Student: A tyrosine sits among the methionines and other nonpolar residues of this site on a SpoIIAA-like protein from Kordiimonas. What suits a nanobody here?

The target: MAIDLTWMDDCVEVHVDGDFPNQMVAMNKAITGDPRHKKISRMLINALDADHFYADDHLVGTMAEMDVMAYDGAPRMRLAVVTDNPKMAGIVQTYAAHYESLKPGAVVSKVFDNLAEARVWLRT

The starting nanobody: QVQLQESGGGSVQAGGSLKLSCAASGRTSIGDGVGWFRQAPGQDREFVATILWKGSTFYADSVKGRFTISRDNAKNTGYLQMNSLKPEDTAVYYCAAASQRYRGFFGLFEYWGQGTQVTVSS

Here is the predicted structure of the unmutated complex.
């Protein structure tokens, strides 16, 4: 199973084609192990091809708490998540709300249904 | 090489109780968090409960008030106390151990056990 990451300046793009969110464990591990991760301030998660979906509101609270702890001292982040699945979009928005509650202003996030709009937004 | 091992599964009548254990070994630690998931035949894997490093707990609505997650860091072991069991709790239960060392989003559980069967008869 290949890790599908694309690095561009201060942005990393992640392509999920399997079990979201579990596939993100491998992606985050690969990102952390690459020295470029220290300078990223933008991330795109392309979840258009994701096929498993088991997250709920309680699990996303857990994810947000763990992720807040992992971002000690990191630059402010812009996060775009691309999905055409309305349930997945709702879960992402719930995650973002939990994250904002725990660490206000650390991550600015938005959900999109196409890659082009997401990439434009990440540059702003 | 199994890093997490579940035990305590079995068969019980509705209304009964079971306590599952998740023993971590080797380099695997439950100190960053432990979670329980379950999967019934023909169903997607479903979140049950988690306890994080500071003691924060989260439960699925379907088990809240009936199940209690805990851990013993000295024994590197997580637990799931399951009370007032119902036939719909029948599933293979998996434990998972969190890692908070990776910079990113949505990733939570790095290590998974092989599962233990829980069967609740009506």
């Amino acid at each position: 199973m290949a890790i599908d990451l694309t690095w561009m300046d201060d942005c990393v793009e992640v392509h999920v084609d399997g079990d979201f969110p579990n596939q993100m464990v491998a992606m985050n591990k690969a990102i952390t192990g690459d020295p470029r991760h220290k300078k990223i301030s933008r991330m795109l998660i392309n979840a258009l091809d994701a096929d498993h979906f088991y997250a709920d509101d309680h699990l996303v609270g857990t994810m947000a708490e763990m992720d807040v702890m992992a971002y000690d001292g990191a630059p402010r982040m812009r996060l775009a998540v691309v999905t055409d699945n309305p349930k997945m979009a709702g879960i992402v928005q719930t995650y973002a709300a939990h994250y904002e509650s725990l660490k206000p202003g650390a991550v600015v996030s938005k959900v999109f249904d196409n890659l082009a709009e997401a990439r434009v937004w990440l540059r702003t | 090489q199994v890093q997490l091992q579940e035990s305590g599964g079995g068969s019980v009548q509705a209304g009964g109780s079971l306590k599952l254990s998740c023993a971590a070994s080797g380099r695997t630690s439950i100190g960053d968090g432990v979670g329980w998931f379950r999967q019934a035949p023909g169903q997607d894997r479903e979140f049950v409960a988690t306890i994080l490093w500071k003691g924060s707990t989260f439960y699925a609505d379907s088990v809240k008030g009936r199940f209690t997650i805990s851990r013993d860091n000295a024994k590197n072991t997580g637990y799931l106390q399951m009370n007032s069991l119902k036939p719909e709790d029948t599933a293979v239960y998996y434990c998972a151990a969190a890692s908070q060392r990776y910079r990113g989003f949505f990733g939570l559980f790095e290590y998974w056990g092989q599962g233990t069967q829980v069967t609740v008869s009506s």

Tutor: That tyrosine is the target's Y95, numbering each chain sequentially rather than by an antibody scheme. Every structure and outcome here is a computed view of the interface, not a laboratory measurement.

Student: The first step is F105->R in the binder's CDR3. The phenylalanine fills a target pocket that includes M43, M77, L79 and Y95, and its backbone hydrogen-bonds to N28.

Tutor: The variant is predicted to bind far more weakly, with no reliable placement. Burying a charge in that nonpolar pocket is probably costly.

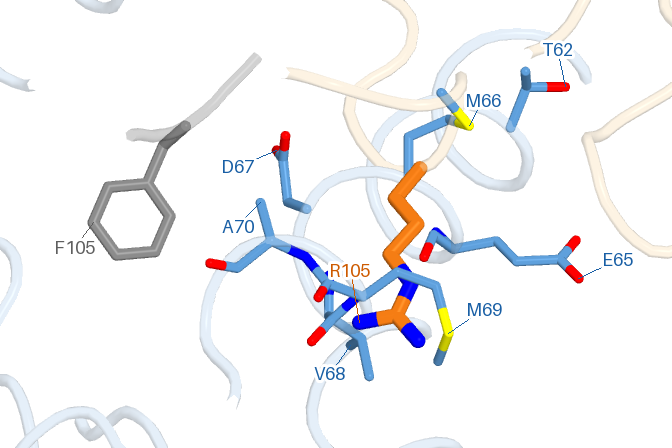
F105->R is overlaid on the earlier pose near target M66, D67 and M69, with the old side chain gray, the new orange and target residues blue. Dashes in these pictures mark polar contacts in a single prediction; the text follows the consensus of the predictions, so the two can differ.

Student: What about F105->P, replacing the same pocket-filling ring?

Tutor: Predicted binding is far worse, and the pose is uncertain. In this sequence, proline may not repay the packing that is lost.

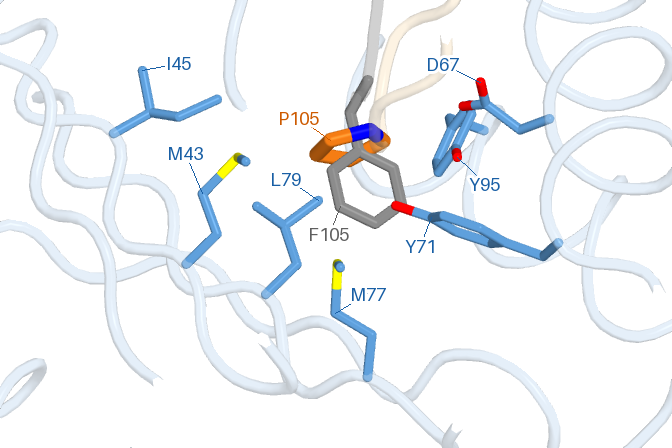
F105->P is shown with target M43, L79 and Y95.

Student: G107->L changes a CDR3 glycine that only grazes target M24, V25, N28 and D67.

Tutor: It is predicted to bind much more weakly. No dependable pose emerges, though leucine may be too bulky here.

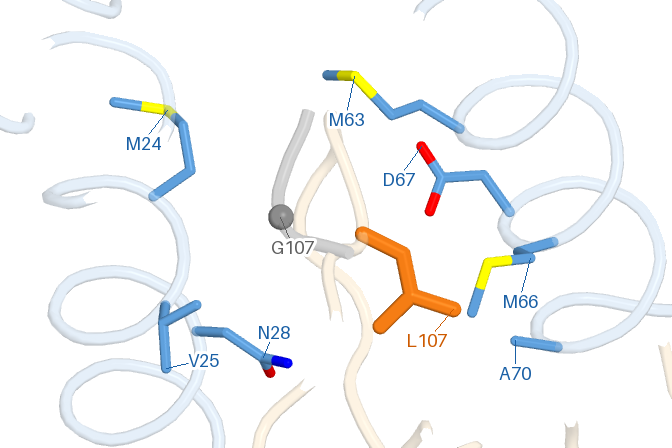
G107->L is shown with target M24, V25, N28 and D67.

Student: And F105->L, back in the target pocket by L79 and Y95?

Tutor: Much worse predicted binding, without a trustworthy pose. Being nonpolar is apparently not enough.

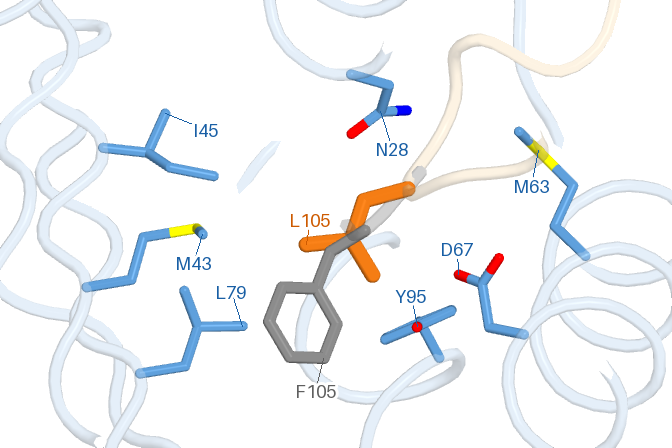
F105->L is shown with target M43, L79 and Y95.

Student: In CDR2, W53->L replaces a tryptophan resting on target M69.

Tutor: Predicted binding is about the same, so the start remains the incumbent. Leucine also reaches M69, suggesting that the large ring is dispensable.

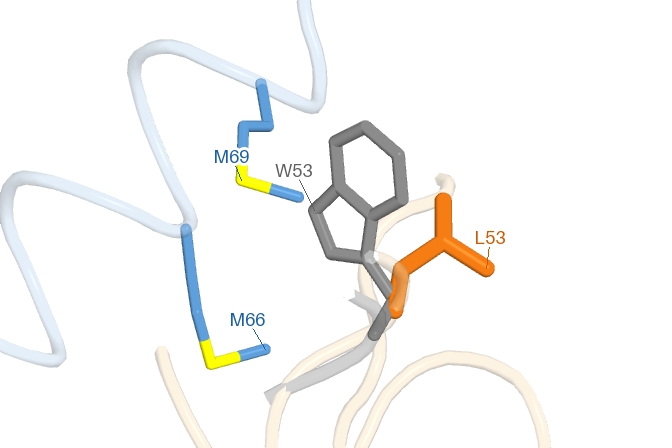
W53->L is shown with target M66 and M69.

Student: G104->H alters a CDR3 glycine whose backbone hydrogen-bonds to target Y71.

Tutor: This one is predicted to bind worse, and its placement is unclear. The loop may need glycine's small size or flexibility.

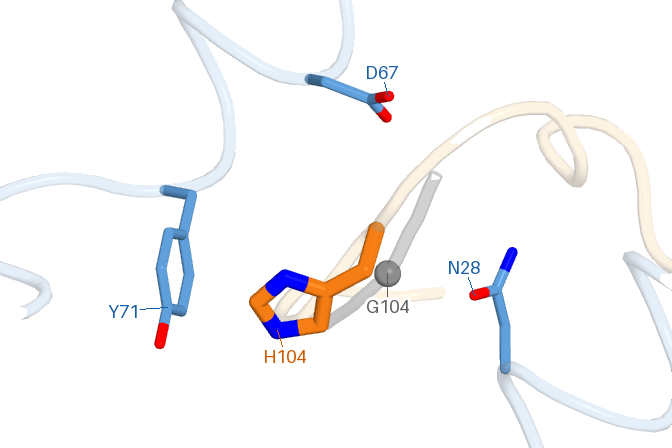
G104->H is shown with target N28, D67 and Y71.

Student: F105->Y adds a hydroxyl to the ring lying against target M77, L79 and Y95.

Tutor: The design is predicted to bind far more weakly, with no settled pose. Perhaps the pocket cannot accommodate the extra polar group.

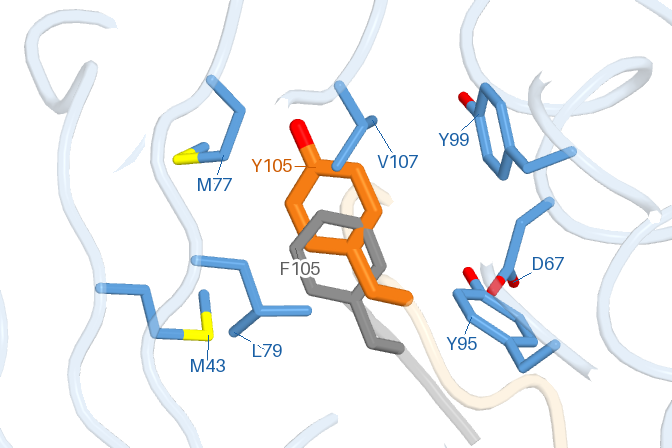
F105->Y is shown with target M77, L79, Y95 and Y99.

Student: What does F58->R do? That CDR2 ring lies against target G61 and T62.

Tutor: It is predicted to bind far more tightly and becomes the incumbent. Arginine keeps those contacts, reaches target H58 and forms a salt bridge with E65. Binder T50 also gains a hydrogen bond to target T62, and binder F106 a backbone one to Y95, while binder L108 loses some packing. Pairing charges along this helix plausibly drives the gain.

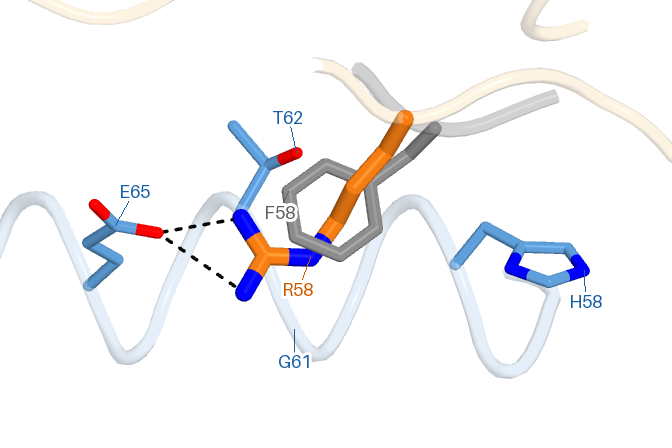
F58->R is shown with target H58, G61, T62 and E65.

Student: With R58 kept, next is R103->S in CDR3. The arginine leans on target H37 and Y71, and its backbone hydrogen-bonds to T32.

Tutor: Binding is predicted to be far weaker. The pose shifts, serine bonds to target N28 and D67, and binder T50 loses its hold on target T62. The long side chain may help keep the loop in register.

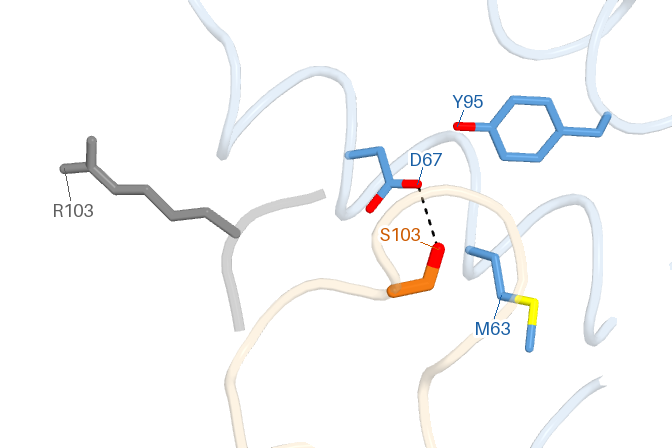
R103->S is shown near target M63, D67 and Y95, with the old binder overlaid on the new pose.

Student: How about G107->A? In the incumbent, that glycine's backbone hydrogen-bonds to target D67.

Tutor: Predicted binding is essentially unchanged, so glycine stays. Alanine keeps the bond and touches target M66. There seems to be room for a methyl group, though probably not for leucine.

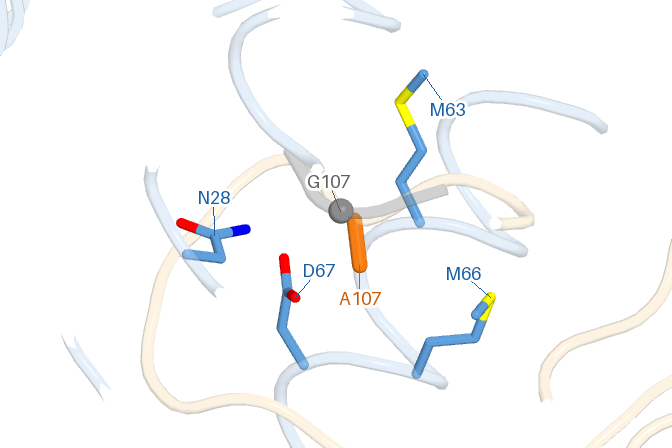
G107->A is shown with target M66 and D67.

Student: R103->T replaces the arginine touching target T32, H37 and Y71.

Tutor: It is predicted to bind much worse. Threonine hardly reaches them, and binder Y102, L108 and F109 lose contacts too. Like serine, it seems too short to brace the loop.

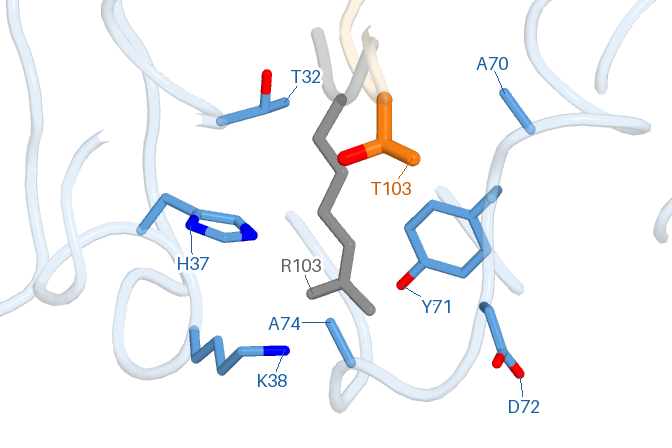
R103->T is shown with target T32, H37 and Y71.

Student: S56->I removes a CDR2 serine that hydrogen-bonds to target E65.

Tutor: Expected binding holds level, and serine stays. Isoleucine only brushes E65, but binder R58 now lies against that glutamate, perhaps compensating.

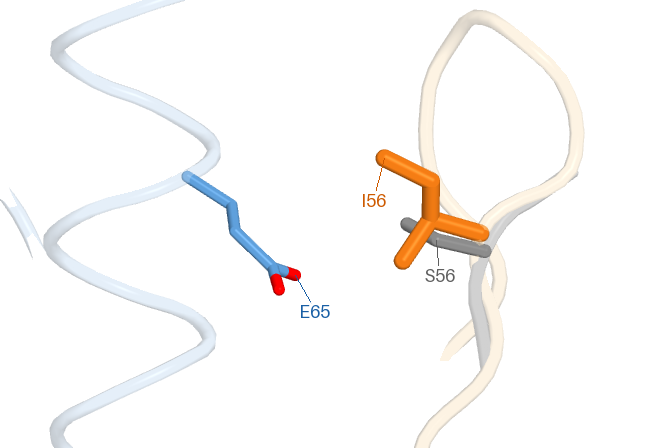
S56->I is shown with target E65.

Student: And W53->R, at the tryptophan on target M69?

Tutor: That is predicted to bind better, so R53 joins R58 in the incumbent. The new arginine has no stable target contact, while framework F47 picks up target D56. These contacts do not clearly explain the gain.

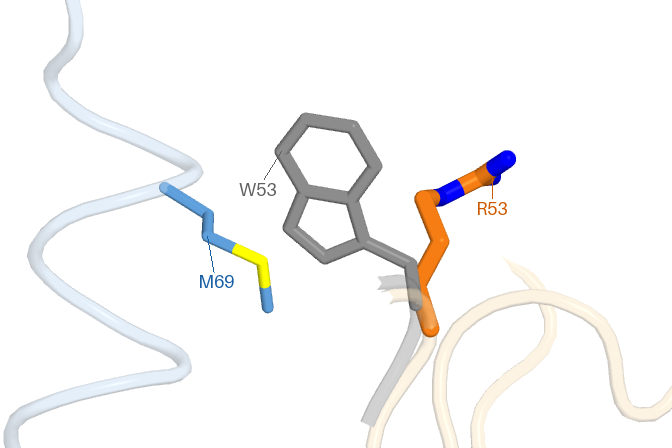
W53->R is shown with target M69.

Student: Now F105->P on this incumbent, where the phenylalanine still occupies the target pocket and bonds to N28 through its backbone.

Tutor: Here it is predicted to bind more tightly, and it is carried forward. Proline covers less of the pocket, touching target M43, L79 and Y95. Framework D44 gains contacts with target H52 and Y54, while binder Y102 and R103 let go of target T32. The same edit fares far worse on the starting design, so its effect appears to depend on R58, R53 or both. The contacts leave the mechanism open.

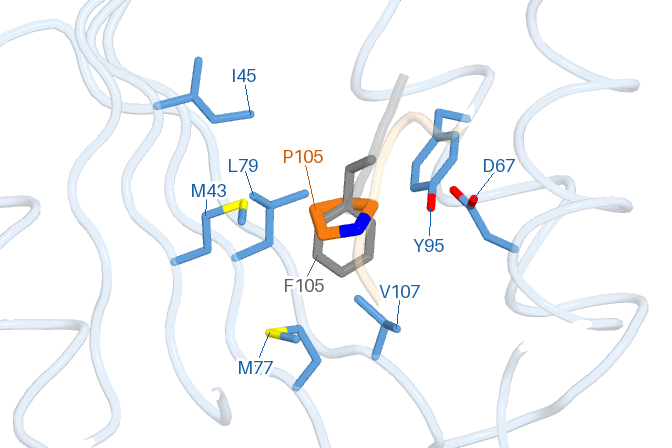
F105->P is shown with target M43, M77, L79 and Y95.

Student: L52->R changes a CDR2 leucine nestled against target T62, E65, M66 and M69.

Tutor: Far weaker binding is predicted, with no credible pose, so leucine stays. Despite the nearby glutamate, the methionines probably call for a nonpolar partner.

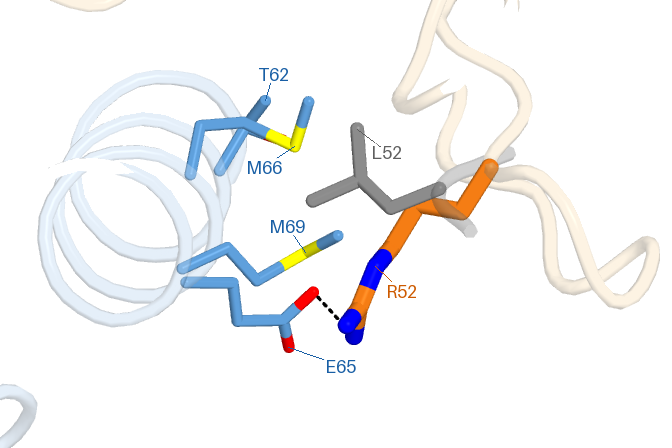
L52->R is shown with target T62, E65, M66 and M69.

Student: Which design comes out best overall?

Tutor: W53->R/F58->R/F105->P, which is predicted to bind far better than the start and has a confidently modelled interface.

Its sequence: QVQLQESGGGSVQAGGSLKLSCAASGRTSIGDGVGWFRQAPGQDREFVATILRKGSTRYADSVKGRFTISRDNAKNTGYLQMNSLKPEDTAVYYCAAASQRYRGPFGLFEYWGQGTQVTVSS

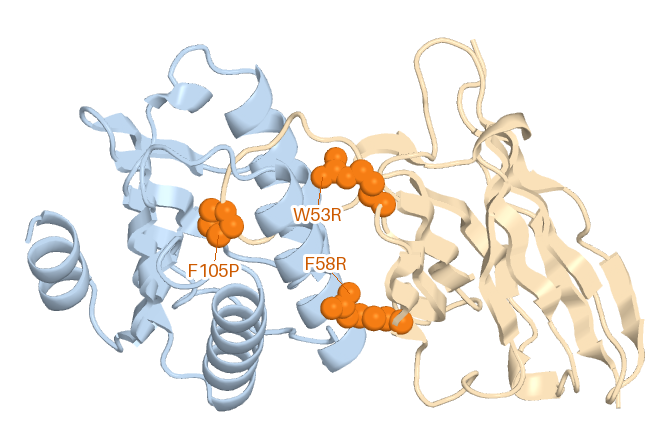
The final complex is shown with the target pale blue, the binder pale orange and the side chains that differ from the start as orange spheres.

Student: So what does this target want from a binder?

Tutor: Along the target helix carrying T62 and E65, the predictions favor arginine at binder position 58 to pair with the glutamate, and nonpolar leucine at 52 against the methionines. Position 56 tolerates isoleucine, and 53 does better with arginine for unclear reasons.

In CDR3, they favor a long arginine at 103, glycine at 104, and glycine or alanine at 107. Binder F106 lies against target F20, M24, I45 and Y95 in both the starting and final designs, though no edit tests it. Position 105 suits phenylalanine, with proline preferred once both CDR2 arginines are present.

They argue against arginine at 52, short polar residues at 103, histidine at 104, bulk at 107, and arginine, leucine or tyrosine at 105. They also caution against assuming that an edit behaves alike in every background.